# Shaping an antibody against an MmcQ/YjbR family protein

Our target is an MmcQ/YjbR family DNA-binding protein from Weissella. The site is mostly helical, with charged side chains scattered among hydrophobic ones.

Here is the target: MSSDELMILVEDTIKAKLVYPFNAGNMHSKIIYHVYENERNDKMIAMVYEVKNKVYINLKLTPEHVDQVVEIAGVSRGFHMSKRHWVTIDINNTDVSQAELVKMLHESERLIANF

And here is our starting antibody Fv: VH: EVKLEESGGGLVQPGGSMKLSCAASGFGRKAIYLDWVRQSPEKGLEWVAEITSTRVSVAIHYAESVKGRFTVSRDDSKSSVYLQMNSLRAEDTGIYYCSGIVPRYWGQGTLVTVSA VL: QVVLTQSPGIMSASPGEKVTITCSASSSVHFFYWFQQKPGTSPKLWIYSARILESGVPARFRGSGSGTSYSLTISRMEAEDAATYYCQQSNKPPLTFGGGTKLEIK

Co-folded model of the target and the binder:
Amino acid sequence: MSSDELMILVEDTIKAKLVYPFNAGNMHSKIIYHVYENERNDKMIAMVYEVKNKVYINLKLTPEHVDQVVEIAGVSRGFHMSKRHWVTIDINNTDVSQAELVKMLHESERLIANF
Amino acid sequence: EVKLEESGGGLVQPGGSMKLSCAASGFGRKAIYLDWVRQSPEKGLEWVAEITSTRVSVAIHYAESVKGRFTVSRDDSKSSVYLQMNSLRAEDTGIYYCSGIVPRYWGQGTLVTVSA
Amino acid sequence: QVVLTQSPGIMSASPGEKVTITCSASSSVHFFYWFQQKPGTSPKLWIYSARILESGVPARFRGSGSGTSYSLTISRMEAEDAATYYCQQSNKPPLTFGGGTKLEIK
């Protein structure tokens, strides 16, 4: 699954606006962070990015659910985010199924909608 | 506002065929994530099949008890998902529900009776 | 296939009692749900991702557990809580349900 294909899946799954808060102005970084925000409160629901030929997605879950899903191959605690509430998924090197990813996206959307 | 409505149930003889429909309305999203679940007094709630469908991929899975006999399909233009049931058996008798989007939405169910 | 075993199968509780329903899985699961069903109606999502109450579910309900052991708790039983409760796991297909717990009001 390419990053473009993952972005389509995210856009088809949740209601969010696509923004680029980490790729502004004077950034030298070659990493593009595709950030999906809640349309009302501007909080991040998901982030899609590619590093060293690996496609990643970051998602918010309850702390207890984070503890459960990090047991799945390819799932780790959030990179540069609250490790208590966020996970990072190496999408092409994981045991997370498409159905599971959709469920995680809906959970993140719900948690962020609740503030 | 999301609503799911099953239809197509009824009485059928063993070995017969039947097609169920799940009409979906009120979705603001393009992806369709639906499960077919049936319920009987003997088995309780039993998962039958799942479709996860986006513009880039479709994944369909079946319970072992129905694999090879049941087929899930979709018609995006009608926002509908179908369950084609062939070679029906008495143990397929039950109320068939479609449920969707993090099993939050359930239809009212449609009764399928397989009896001689 | 992951087998979910609910306990008890049937129970009664008086108004105001604490109720605990358990669901144990034959192997570790990561996606876990509770449903409420009243006679003549479809199942309703009650608790998703083990702990998150669905919108409109009273705050007296709580979901807990991880891995192979999960529970649904009602802090103070009310008459409207009388229903059958089902657990579900949905790691990868096949998805499986528990056998149900029928909760009655005394």

Every structure, and every verdict on binding, is computed rather than measured. Numbering runs sequentially along each chain, and residues without a heavy-chain or light-chain label belong to the target. Each variant is built on the best design so far, the parent sequence.

## 1. Heavy-chain Ala31Thr + Tyr33Arg

We begin in CDR-H1, where the alanine rests against target Asp12, and the tyrosine hydrogen-bonds to Thr13 and touches Val102. Relative to the parent sequence, this pair is likely very detrimental to binding. No reliable complex emerges. Arginine may be unwelcome near Lys103, but we cannot separate the two mutations.

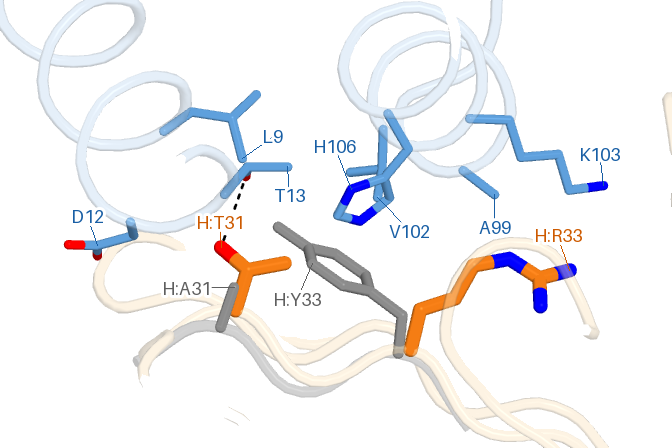
Heavy-chain Ala31Thr + Tyr33Arg, with old side chains gray, new ones orange, and target residues including Asp12, Thr13 and Val102 blue. The close-ups each come from a single predicted structure, whose polar contacts are dashed; the text goes by what most predictions agree on, which may be fewer bonds.

## 2. Heavy-chain Arg29Asn + light-chain Glu54Gln + Asn91Val

The arginine contacts Thr13 and forms a salt bridge with Glu109, the glutamate pairs with Arg110, and the asparagine grazes Glu100. Incorporating these mutations is predicted to leave affinity about the same, so we keep the parent sequence. Both salt bridges go, perhaps offset as heavy-chain Arg104 no longer sits beside the like-charged Arg110.

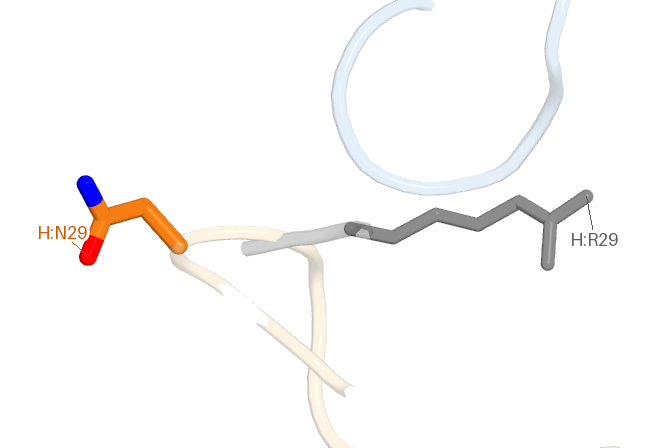
Heavy-chain Arg29Asn, with the old binder laid onto the new pose.

## 3. Heavy-chain Ser57Gln

This CDR-H2 serine hydrogen-bonds to Gln98. The variant's computed binding is on par with that of the parent sequence, which we retain. Glutamine leans against Gln98 instead, suggesting that the hydrogen bond is replaceable.

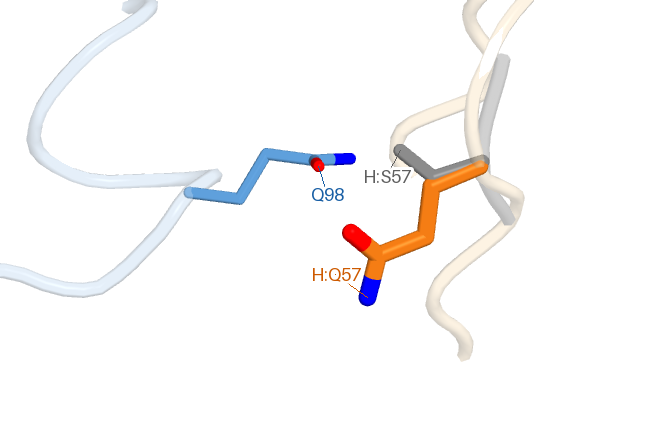
Heavy-chain Ser57Gln beside target Gln98.

## 4. Heavy-chain Arg29Phe + Arg55Ser + light-chain Ser90Leu

The two arginines pair with Glu109 and Asp12 respectively, while the CDR-L3 serine hydrogen-bonds to Lys103. For this variant, the interface is predicted to bind far worse. The antibody cannot be placed with confidence; stripping three polar anchors at once may be too much.

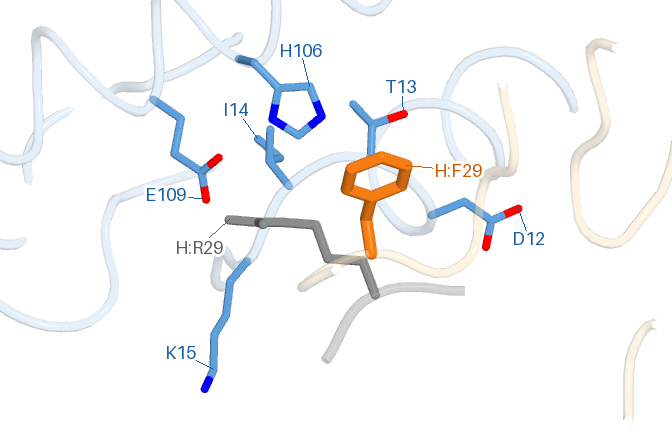
Heavy-chain Arg29Phe among target Thr13, Lys15 and Glu109.

## 5. Heavy-chain Tyr33Arg + light-chain Asn91Asp + Lys92Glu

The tyrosine meets Thr13 and Val102. In CDR-L3, the asparagine brushes Glu100 and the lysine hydrogen-bonds to the Asp95 backbone. The combination is likely to be highly detrimental to binding. We have no trustworthy structure, but two new acids near Asp95 and Glu100 could be repelled, and the arginine is again a suspect.

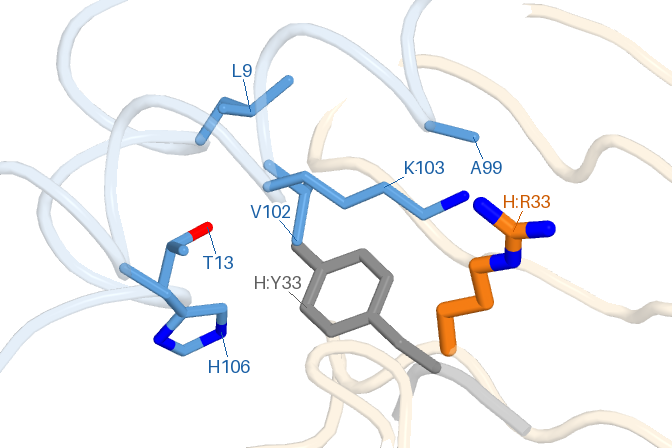
Heavy-chain Tyr33Arg, laid onto the earlier pose, near target Thr13, Val102 and Lys103.

## 6. Heavy-chain Tyr33Gln + light-chain Ser90Asp

Take that same tyrosine on Thr13 and Val102, together with the serine that hydrogen-bonds to Lys103. Incorporating both mutations is expected to boost affinity, and this becomes our parent sequence.

The glutamine settles against Ala99 and Lys103, and the aspartate makes a salt bridge with Lys103. Giving that lysine an opposite charge plausibly helps, although either mutation could be responsible.

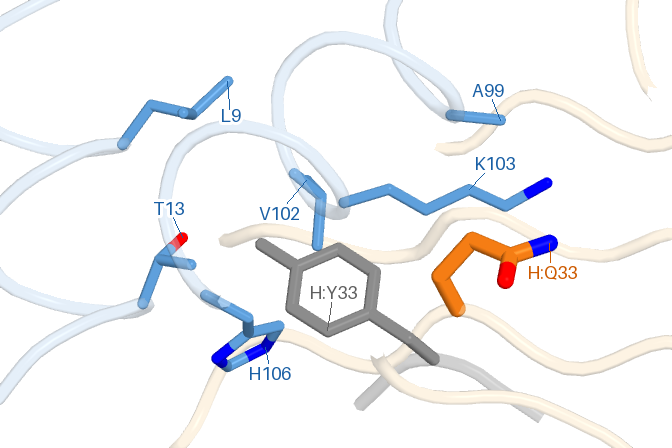
Heavy-chain Tyr33Gln with target Thr13, Ala99, Val102 and Lys103.

## 7. Heavy-chain Ala31Leu + Arg55Lys + light-chain Ala50Ile

The heavy-chain alanine touches Asp12 and Thr13, and the arginine lies on Ile8 while pairing with Asp12. The light-chain alanine, in CDR-L2, has no lasting contact. Here predicted binding is stronger than that of the parent sequence, and we carry all three forward.

The leucine makes no steady contact, but neighbouring heavy-chain Ile32 now reaches Thr13 and Val102. The lysine keeps arginine's contacts and adds a hydrogen bond from its backbone to Asp12, while the new light-chain isoleucine meets Glu64. Both chains may be fitting more snugly.

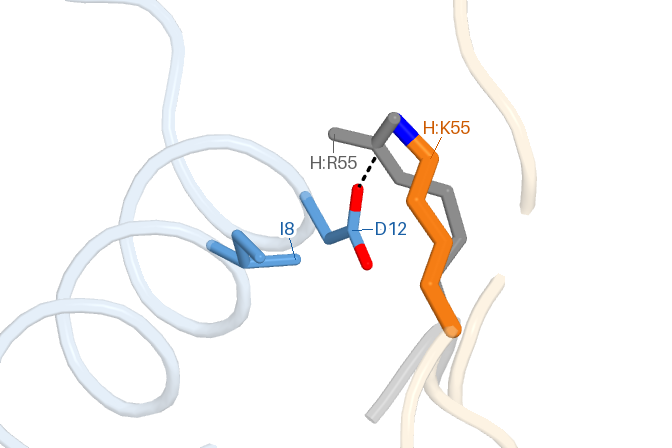
Heavy-chain Arg55Lys against target Ile8 and Asp12.

## 8. Light-chain Ile50Ala

Now the isoleucine touching Glu64 returns to alanine, on its own. For this variant, the modelled interface binds far worse. Alanine loses that contact, and even heavy-chain Gln33 lets go of Lys103 and its hydrogen bond to Ala99. So the isoleucine matters in this background, probably because its bulk helps seat the whole antibody.

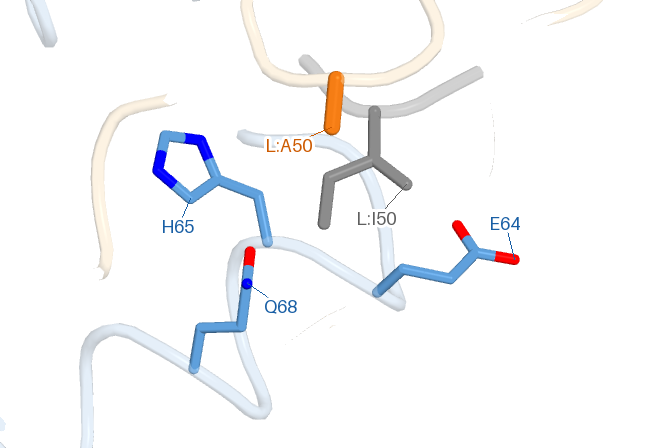
Light-chain Ile50Ala near target Glu64, His65 and Gln68.

## 9. Light-chain Phe31Arg + Arg51Asn

The CDR-L1 phenylalanine nestles among His65, Glu100, Lys103 and Met104, and the CDR-L2 arginine pairs with Glu64. Relative to the parent sequence, these mutations are likely very harmful to binding.

The new arginine gains salt bridges to Glu100 and Glu107 but loses Met104, and the asparagine holds nothing. Apparently new charge pairs cannot repay the combined loss of aromatic packing and the Glu64 bridge.

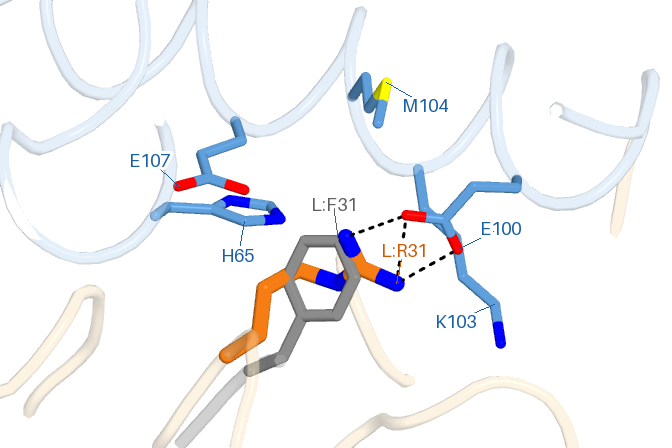
Light-chain Phe31Arg, with the old binder laid onto the new pose, among target His65, Glu100, Met104 and Glu107.

## 10. Light-chain Tyr48Arg + Ser49Asn + Arg51His

The framework tyrosine lies against Arg110, the serine hydrogen-bonds to Thr62, His65 and Glu107, and the arginine bridges to Glu64. Incorporating this trio is predicted to reduce affinity sharply. No dependable arrangement appears. A positive charge facing Arg110 and a disturbed polar network are both possible causes.

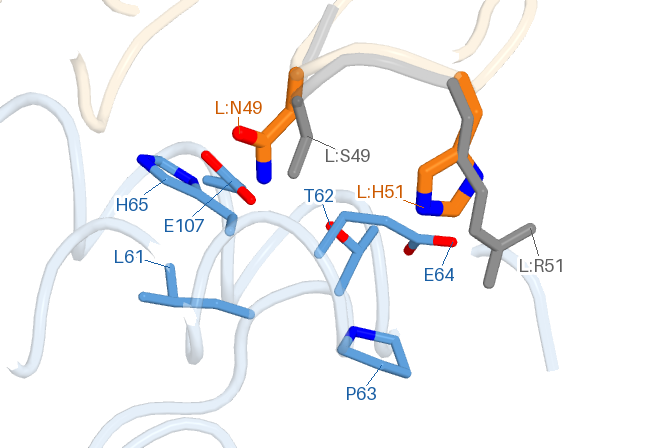
Light-chain Ser49Asn + Arg51His, laid onto the earlier pose, near target Thr62, Glu64, His65 and Glu107.

## 11. Heavy-chain Ile32Ala + light-chain Tyr33Ser + Tyr48Phe

The isoleucine touches Asp12, Thr13 and Val102; light-chain Tyr33 skims Lys103, and light-chain Tyr48 rests on Arg110. This variant's computed binding is much weaker than that of the parent sequence.

Phenylalanine keeps Arg110 and adds Glu107, but neither shortened side chain holds the target, and heavy-chain Arg29 loses its salt bridge. Lost bulk seems the likeliest explanation, though no single mutation is isolated.

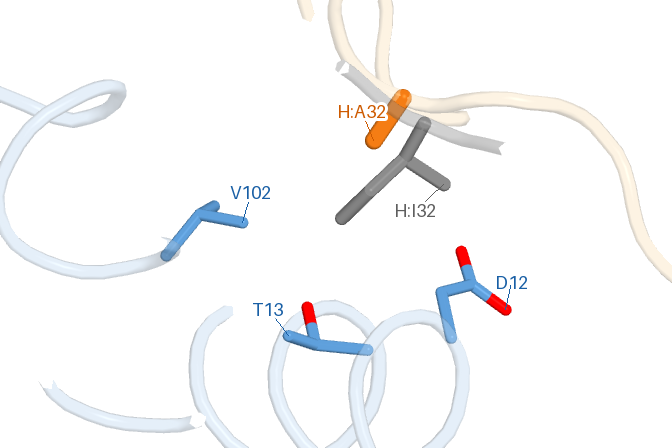
Heavy-chain Ile32Ala beside target Asp12, Thr13 and Val102.

## 12. Heavy-chain Val56His

Back in CDR-H2, this valine sits against Glu5. With histidine, the interface is expected to bind far worse. The ring finds no stable partner, and adjacent heavy-chain Lys55 loses Ile8 and its backbone hydrogen bond to Asp12. A larger, more polar residue may lift the loop off the helix.

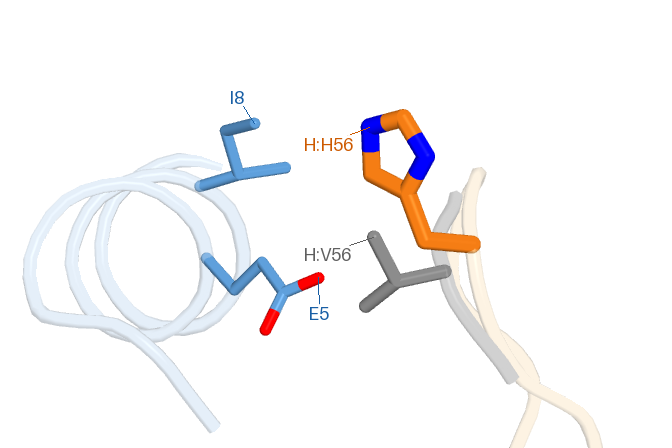
Heavy-chain Val56His near target Glu5 and Ile8.

## 13. Light-chain His30Ser

This CDR-L1 histidine touches Ile72 and hydrogen-bonds to Glu100, while its backbone bonds to His65. The mutation is likely to be severely detrimental to binding. The resulting complex is too uncertain to read, but serine is presumably too short to span Ile72 and Glu100.

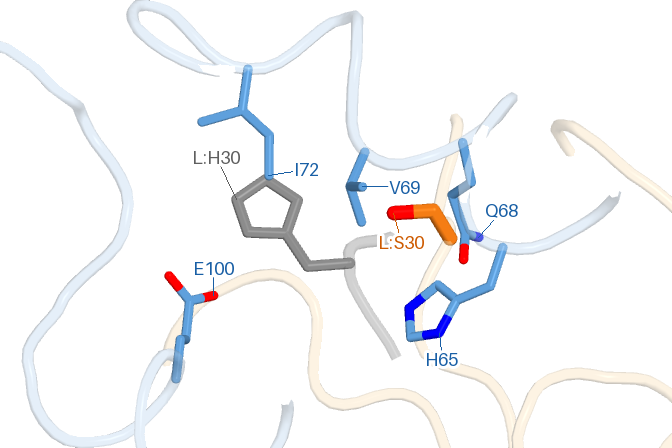
Light-chain His30Ser, laid onto the earlier pose, among target His65, Ile72 and Glu100.

## 14. Heavy-chain Ser57Ile

We return to the serine that hydrogen-bonds to Gln98. Incorporating isoleucine is predicted to boost affinity, giving us a new parent sequence.

Isoleucine lies against both Gln98 and Leu9, although heavy-chain Thr52 gives up Ala99. Recall that glutamine, in an earlier background, reached only Gln98 and made little difference. Hydrophobic contact with Leu9 is therefore a reasonable explanation.

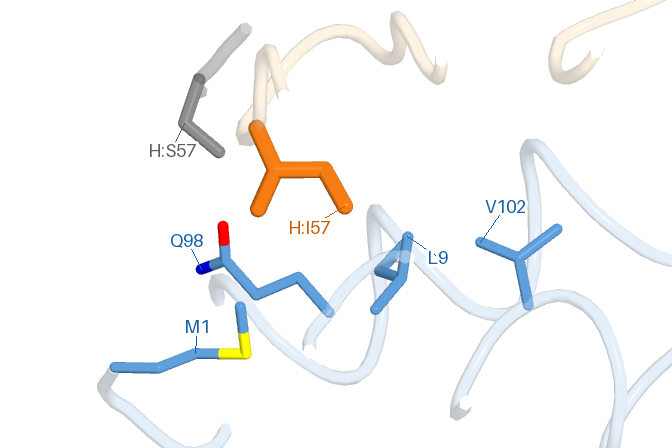
Heavy-chain Ser57Ile with target Met1, Leu9, Gln98 and Val102.

## 15. Heavy-chain Val102Thr + Arg104Ile + light-chain Tyr48Glu

In CDR-H3, the valine touches Lys103 and the arginine sits against Arg110 despite their like charges. The tyrosine also contacts Arg110. Modelled binding for this variant is far weaker than that of the parent sequence.

Threonine moves to His106, isoleucine makes no lasting contact, and glutamate pairs with Arg110. The charges look more favorable, so the contacts don't readily explain this; lost packing around Lys103 and Arg110 may contribute.

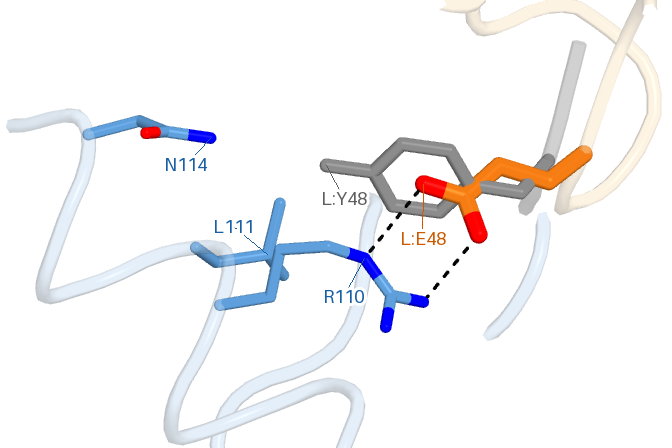
Light-chain Tyr48Glu near target Arg110, Leu111 and Asn114.

## 16. Light-chain Lys92Asp

This CDR-L3 lysine lies along Asp95, Ser97 and Glu100, with its backbone hydrogen-bonded to Glu100. For the aspartate variant, the interface is predicted to bind far worse. No convincing complex forms in the model. Repulsion from this acidic patch would fit both this result and the earlier variant carrying glutamate here.

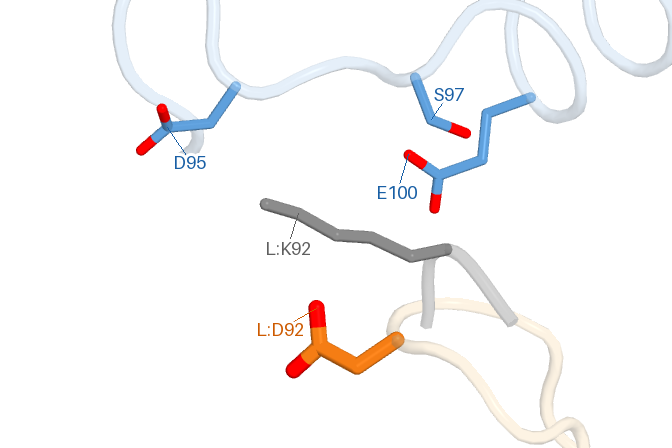
Light-chain Lys92Asp, laid onto the earlier pose, beside target Asp95, Ser97 and Glu100.

## What this target wants

The best design is variant 14, predicted to bind far better than the start. It carries heavy-chain Ala31Leu + Tyr33Gln + Arg55Lys + Ser57Ile and light-chain Ala50Ile + Ser90Asp.

Here is its sequence: VH: EVKLEESGGGLVQPGGSMKLSCAASGFGRKLIQLDWVRQSPEKGLEWVAEITSTKVIVAIHYAESVKGRFTVSRDDSKSSVYLQMNSLRAEDTGIYYCSGIVPRYWGQGTLVTVSA VL: QVVLTQSPGIMSASPGEKVTITCSASSSVHFFYWFQQKPGTSPKLWIYSIRILESGVPARFRGSGSGTSYSLTISRMEAEDAATYYCQQDNKPPLTFGGGTKLEIK

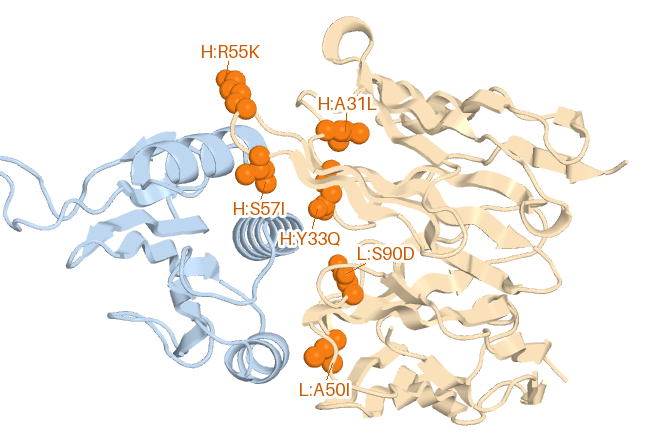
The whole final complex, with the target pale blue, the binder pale orange, and side chains that differ from the start as orange spheres.

So what do the predictions favor? First, well-fitted side chains, where single mutations give us the clearest evidence. They favor branched hydrophobic residues at heavy-chain positions 56 and 57, beside Ile8 and Leu9, and at light-chain position 50, against Glu64. They also favor keeping light-chain His30 between Ile72 and Glu100, and light-chain Lys92 along the acidic patch.

Second, with less certainty because the mutations came in groups, they favor surrounding Lys103 with an acid at light-chain position 90, glutamine at heavy-chain position 33 and an aromatic ring at light-chain position 31. The same caution applies to positive residues at heavy-chain position 55 and light-chain position 51, facing Asp12 and Glu64, and to the packing of heavy-chain Ile32 and light-chain Tyr48.

Finally, the predictions argue against an acid at light-chain position 92, histidine at heavy-chain position 56 and probably arginine at heavy-chain position 33. Be wary of shrinking a well-packed side chain or trading a ring for a salt bridge: on this surface, the predictions favor charge pairing that leaves the packing intact.